# A minibinder against an archaeal NYN domain-containing protein

The starting design was a helical minibinder of 69 residues, set against a largely helical face of an NYN domain-containing protein from Archaea. All structures and binding effects described here were computed, and none was measured.

Target sequence: MDRVMIFCDGSYLFHSLEEYGVRLHYGKLKEELSLGKKTIRALFYGSSPESKRPQQEAFHNALRHLGWDVKVYPLKEVEGKRSKEKQVDIALATDLLLYGHKDLYDIAVLITGDKDYKPAVWAVKEMGKLIKIAGFRKSVAMDLILEVGDENFIPLDDMLDRIKLKVVSKPGSG

Starting design: QDDDDDDYREVFLEAMDAMRQRGFTPAGDTSELYDEFVREARSAGIDPDNTAGVLIFAVAFLFRLLRRQ

Structure prediction before any mutation:
């Protein structure tokens, strides 16, 4: 099994990193999650609230320069209504299953902690593909870890010193 | 009652549309596929108010059917 695809739930990663007060080097993240194998694609799925679009565009472009395919979906900021991120969820799940169905990877690495992905994980396993969950222990649902099995959980906690940006002058930045 | 089924329907149809936009149309009558989806979603304890959960479950359900063809 030699081909890896990485699928990143941007919202999950952003919110988890706020707890650690760090920023990541997404090139080093991609390198670590490639598992010493050939990475076919690394995909980042994000949303872009209108109020933060310029800052997020710079961030997304930096990811592209580091070899990430970035898919950005508008996030409506409407007071009195729930924020809707279902375009991110459907895009990630559909790509994960479509690329597995087309036999474009042997190993999927899904960066999320959301148990709602359990059915997609199960479907990837039904295709005869290996799927791993990469996430932080504090924010990954136990149900999701149980679905992939302990040996297929990649705790980002254990690699944080290798993948964080080492900046001494601006703690808590982006 | 029937309102829970309606809650699933909109999200299920969005999942179907997303697959169609990517060039995949699962075989079978949409009404029959929806009835099967509802039974599986209820059996799996999928909360109809959890739109993200319903959506991902629907996509996984539809791809499982697609692979059976």

The binder's helix 3 lay across the target from Lys86 and Ile90 to Trp122 and Met127. Helix 1 and the following loop reached the target's Lys86, Ile90, Thr94, Asp95 and Leu98. Each new design was compared with the template, the best design up to that point. All substitutions were in the binder.

## Helix 3 and the face beneath it

The first design combined D35E/A52T/V59L. Asp35, in helix 2, had no steady target contact. In helix 3, Ala52 grazed the target's Asp89 and Asp116, and Val59 rested on its Ala93 and Thr94. The predicted effect was positive, and this design became the template. Thr52 packed against both aspartates and hydrogen-bonded to Asp89, Leu59 sat on Ala93, and Glu35 stayed clear of the target. Fuller packing by helix 3 may have helped, but the three changes could not be separated here.

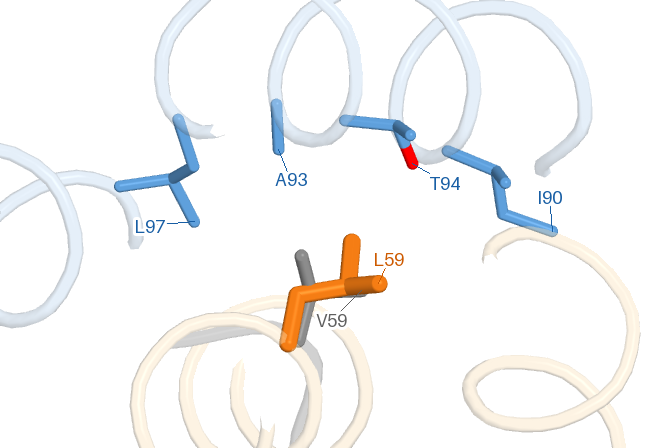
V59L near the target's Ile90, Ala93, Thr94 and Leu97, with the old side chain gray, the new one orange and target residues blue. The close-ups each come from a single predicted structure, whose polar contacts are dashed; the text goes by what most predictions agree on, which may be fewer bonds.

Next came R22Q/I56A/F63Y. Arg22, in helix 1, lay on the target's Thr94 and Leu98 and formed a salt bridge with Asp95. Ile56 covered the target's Asp116, Tyr117, Pro119 and Ala120, while Phe63 met Leu97, Leu98 and His101. The modelled interaction got much weaker. Tyr63 kept the same partners, but Gln22 retained only Leu98 and Ala56 only Ala120. Shrinking the central isoleucine plausibly left a gap, although the other changes may have contributed.

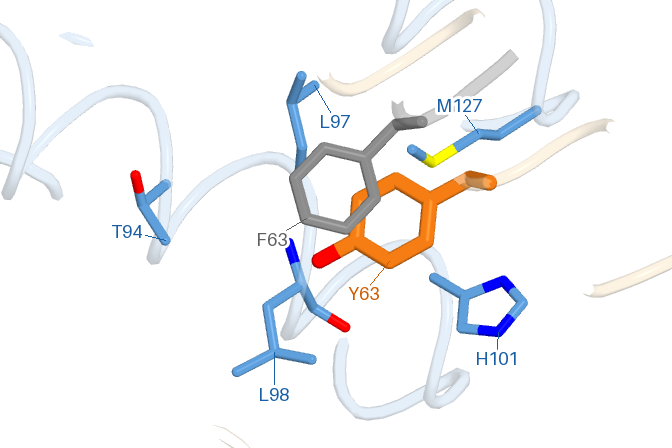
F63Y beside the target's Leu97, Leu98 and His101.

R64K exchanged the helix 3 arginine that leaned on the target's Trp122. Predicted binding was essentially unchanged, and the template stayed. Lys64 leaned on the same ring, suggesting that either long, positive side chain would serve.

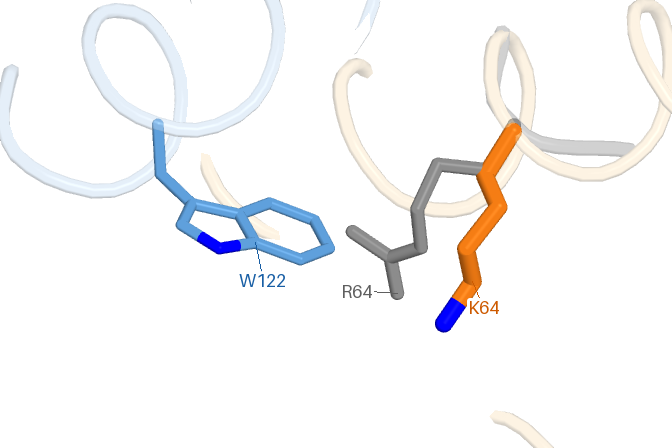
R64K next to the target's Trp122.

In F57W/A60D/F63M, two of the replaced residues, Phe57 and Ala60, had sat on the target's Pro119, and Phe63 on the patch around Leu97. This design was predicted to bind far worse. Trp57 shifted to the target's Trp122 and Asp60 to Ala123, while Met63 kept its predecessor's partners. Leaving the proline less covered and placing a charge against a nonpolar surface were both possible costs.

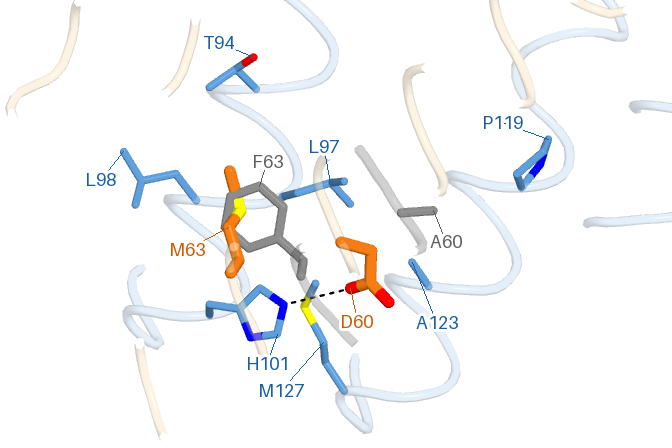
F63M and A60D with the target's Leu97, Leu98, His101, Pro119 and Ala123.

E14K/F57E/R67E altered three charges. Glu14, in helix 1, only brushed the target's Ile90 in this template, Phe57 lay on Pro119, and Arg67 touched Met127. The predicted effect was strongly negative. No reliable binding arrangement emerged, so new contacts could not be read. Glutamate would be a poor cover for a proline ring, but that was only one candidate cause.

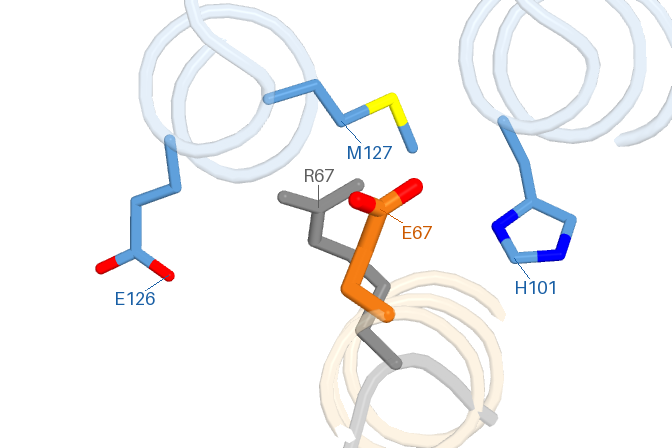
R67E near the target's His101, Glu126 and Met127.

G53L added a side chain early in helix 3, where glycine had scarcely reached the target's Asp116. The modelled interaction got stronger, and the substitution joined the template. Leu53 packed on Asp116 and Pro119, while the binder's Ile56 gave up Asp116. Leucine probably filled unused space beside the proline, and it also favors a helix more than glycine does.

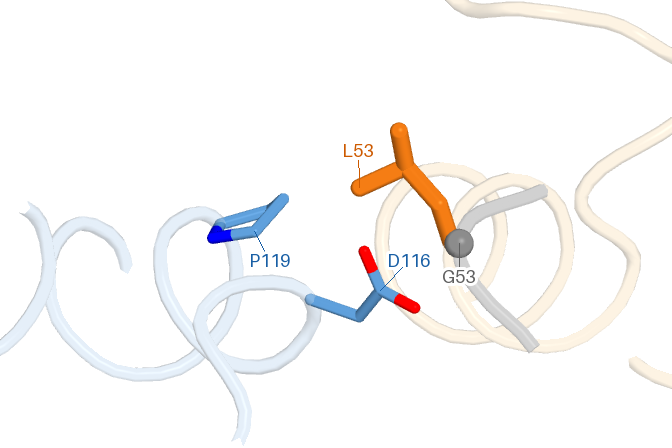
G53L against the target's Asp116 and Pro119.

L55Y/I56A/L59M reworked the middle of the helix. Leu55 had contacted the target's Asp89 and Ile90, Ile56 its Tyr117, Pro119 and Ala120, and Leu59 its Ala93. Predicted binding was far worse, and the binder could not be placed with confidence. Both designs containing I56A had now fared badly, consistent with a need for bulk there, though neither isolated it.

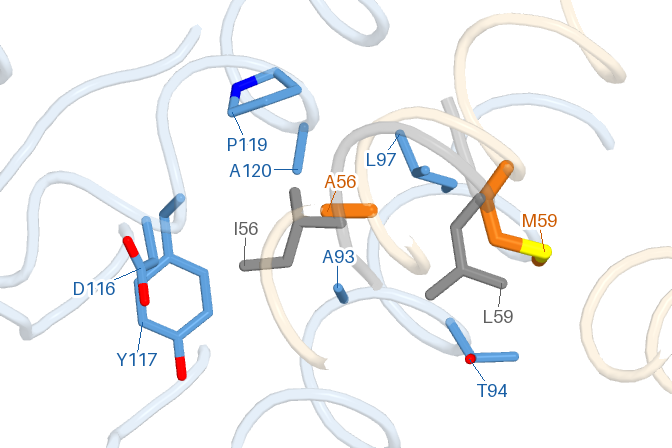
I56A and L59M near the target's Ala93, Tyr117, Pro119 and Ala120.

## Helix 1 and the rim of the interface

R22Y replaced the arginine that lay on the target's Thr94 and Leu98, paired with Asp95 and sat near the like-charged Lys71. The predicted effect was negative, and large. Tyr22 still packed on Thr94 and Leu98 but could form no salt bridge. A broad, rigid ring may have fitted this site poorly.

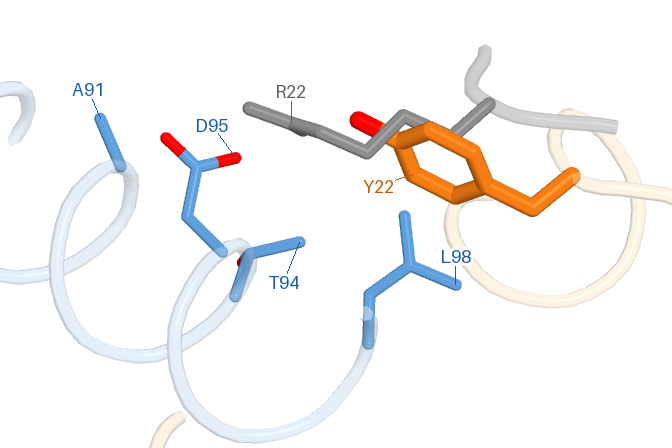
R22Y beside the target's Thr94, Asp95 and Leu98.

R22E/L53F/A60S changed the same arginine, together with Leu53, on the target's Asp116 and Pro119, and Ala60, also on Pro119. The modelled interaction weakened sharply. Glu22 kept only Thr94, Phe53 kept the leucine's partners, and Ser60 hydrogen-bonded to the backbone of Pro119. The binder's Thr52 lost its hydrogen bond to Asp89. A negative charge near the target's Asp95 was one plausible liability, and the new hydrogen bond did not rescue the combination.

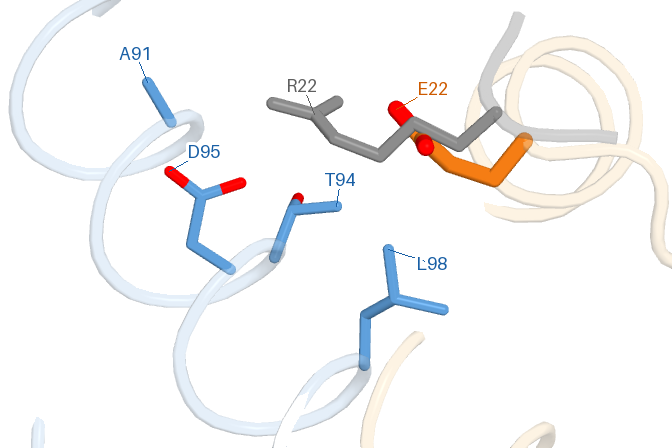
R22E near the target's Thr94, Asp95 and Leu98.

E14Y removed a glutamate that, in the current template, packed on the target's Lys86 and formed a salt bridge with it. The design was predicted to bind much worse. Tyr14 lay on Ile90 instead, and the binder's Thr52 and Leu55 lost packing on Asp116 and Asp89, respectively. Besides removing the charge pair, the ring may have disturbed the seating of helix 3.

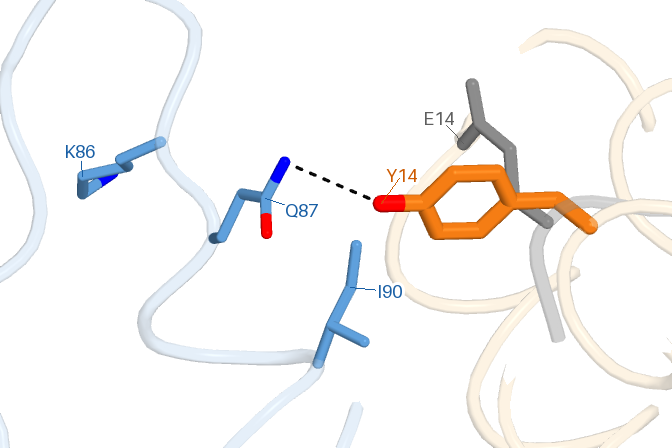
E14Y with the target's Lys86, Gln87 and Ile90.

R64K was then tried on the newer template, where Arg64 only skimmed the target's Trp122 and Glu126. The predicted effect was neutral, and arginine was retained. Lys64 made no steady contact, which suggested that this side chain contributed little.

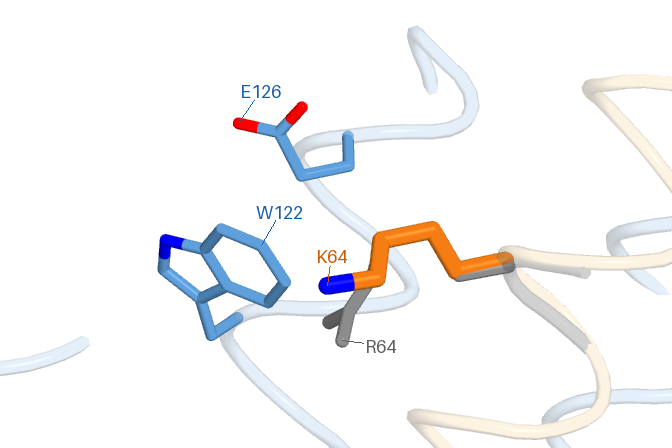
R64K near the target's Trp122 and Glu126.

F24M changed the loop residue resting on the target's Leu98 and Lys102. The modelled interaction was about as strong as before, so Phe24 stayed. Met24 held only Leu98, and a nonpolar contact there was apparently enough.

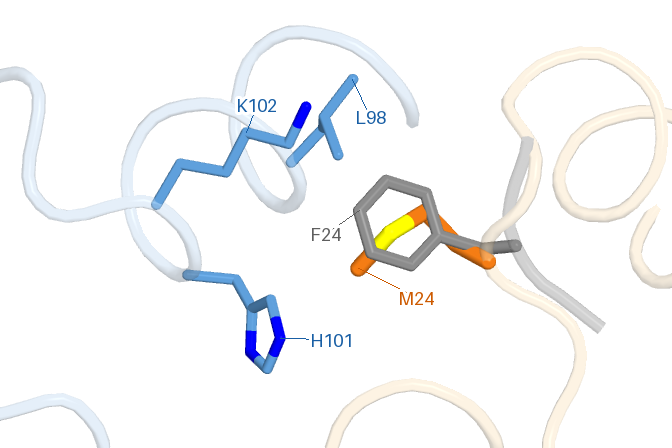
F24M beside the target's Leu98, His101 and Lys102.

R22L returned to the arginine on the target's Thr94 and Leu98, with its salt bridge to Asp95 and its proximity to Lys71. This design was predicted to bind better and became the template. Leu22 touched Thr94 and Leu98 only lightly. The binder's Thr52 moved from Asp89 to Lys86, Arg64 settled on Trp122, and Glu14 lost its salt bridge. These contacts did not readily explain the gain, though a compact nonpolar residue may have fitted better and avoided repulsion from Lys71. Since leucine also gave up Asp95, that loss alone could not account for the tyrosine result.

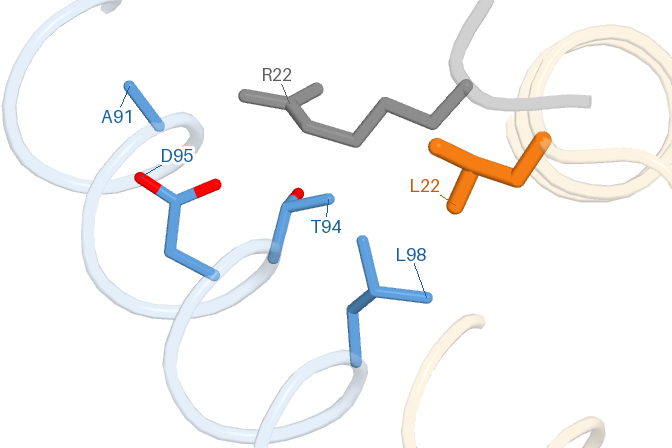
R22L near the target's Thr94, Asp95 and Leu98.

## Along helix 3 and in the neighboring segments

T51P put proline at the start of helix 3, where Thr51 had no steady target contact. Predicted binding hardly changed, and the substitution was not kept. Pro51 grazed the target's Lys86, and the binder's Thr52 returned to Asp89. Proline is often tolerated in a helix's first turn, where the backbone needs no amide hydrogen to maintain the helix.

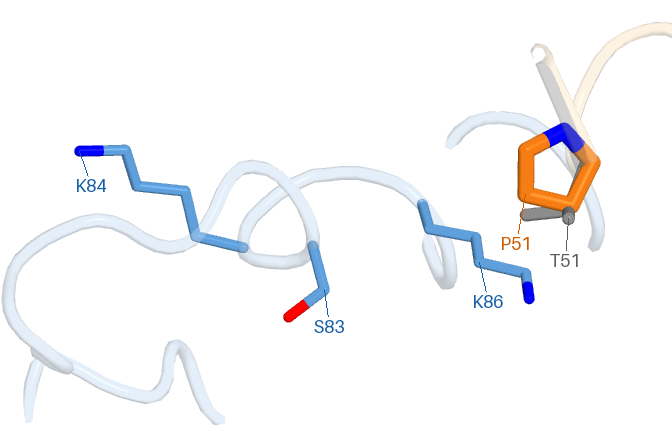
T51P near the target's Ser83, Lys84 and Lys86.

R64P placed proline later in that helix, replacing the arginine on the target's Trp122. The modelled interaction became far weaker. Pro64 had no steady contact, and the binder's Arg67 lost Met127. Lysine had been tolerated even without a contact, so distortion of the helix was the likelier cause.

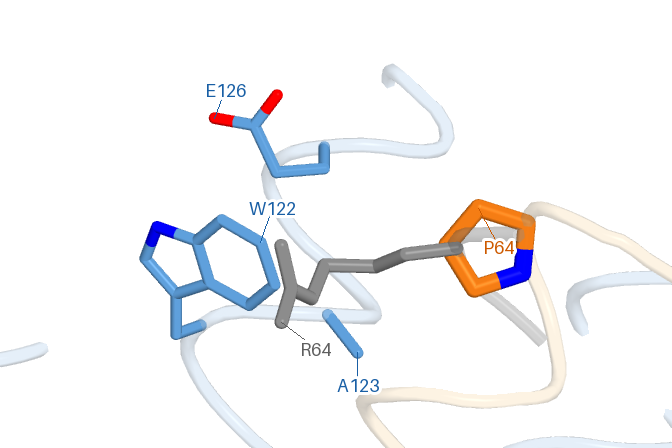
R64P near the target's Trp122, Ala123 and Glu126.

N50D altered the loop asparagine that hydrogen-bonded to the target's Asp116. The design was predicted to bind about equally well, and the template stood. Asp50 lost the bond and sat near a like charge, with little apparent cost, perhaps because water could reach this edge.

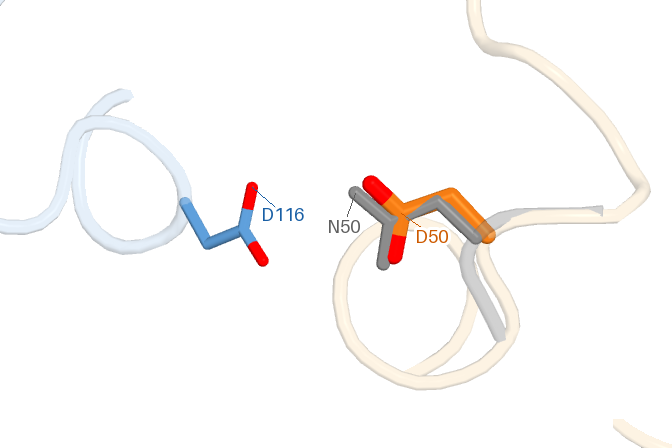
N50D next to the target's Asp116.

L22H/T30R/S31D replaced the leucine lightly touching the target's Thr94 and Leu98, plus two helix 2 residues without steady target contacts. A large negative effect was predicted. His22 packed on Leu98, while Arg30 and Asp31 stayed off the target. A ring at position 22 may again have been awkward, but effects on the binder's own fold could not be excluded.

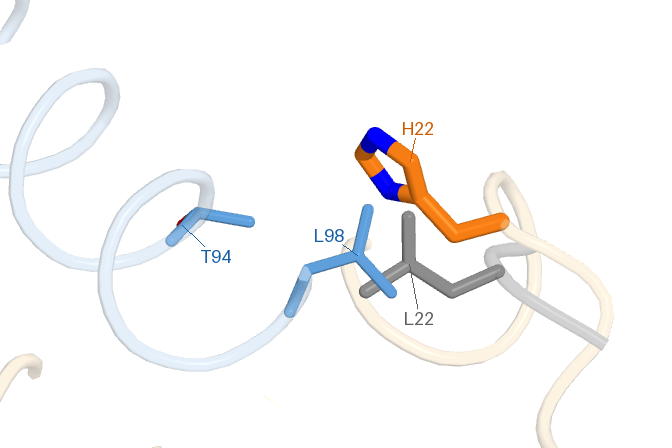
L22H beside the target's Thr94 and Leu98.

L59V restored the original valine where Leu59 now just reached the target's Thr94 and Leu97. Predicted binding got worse, so leucine remained. Val59 had the same faint contacts, which left the difference unexplained, although leucine's longer reach and greater helix preference might have mattered. The reversal suggested that V59L had contributed to the first design's gain.

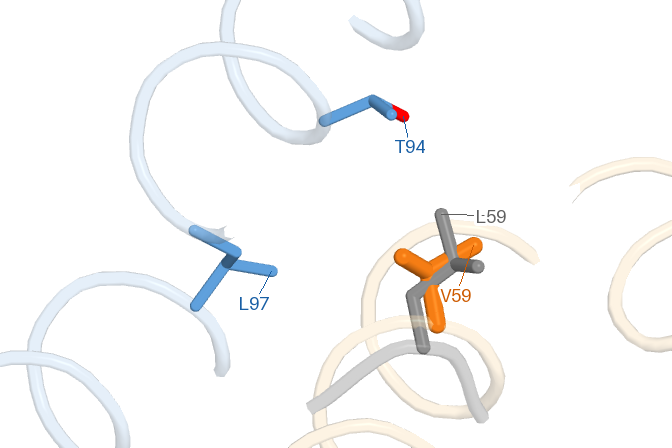
L59V near the target's Thr94 and Leu97.

## The assembled interface

The best design overall carried R22L/D35E/A52T/G53L/V59L. It was predicted to bind far better than the starting design, with a confidently modelled interface.

Final design: QDDDDDDYREVFLEAMDAMRQLGFTPAGDTSELYEEFVREARSAGIDPDNTTLVLIFALAFLFRLLRRQ

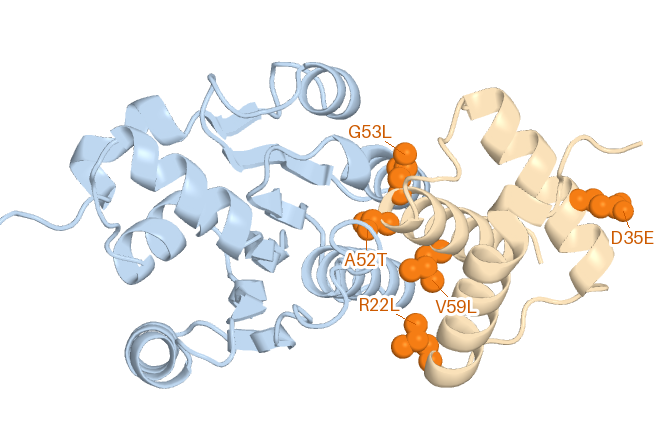
The final complex, with the target pale blue, the binder pale orange and side chains that differ from the start as orange spheres.

The predictions favored an unbroken, largely nonpolar helix 3. The binder's Leu53, Ile56, Phe57 and Ala60 gathered around the target's Pro119, Thr52 and Leu55 covered Ile90, and Phe24 and Phe63 met Leu98 and His101. Single substitutions supported leucine at binder positions 22, 53 and 59. Keeping bulk at 56, nonpolar residues at 57 and 60, and phenylalanine at 63 rested only on combined changes.

At the rim, the predictions tolerated methionine at 24, aspartate at 50, proline at 51 and lysine at 64. They disfavored tyrosine at 14 or 22, proline at 64 and, less certainly, new acidic residues along the contact face. Overall they favored well-fitted nonpolar side chains on an intact helix over preserving any particular salt bridge or hydrogen bond.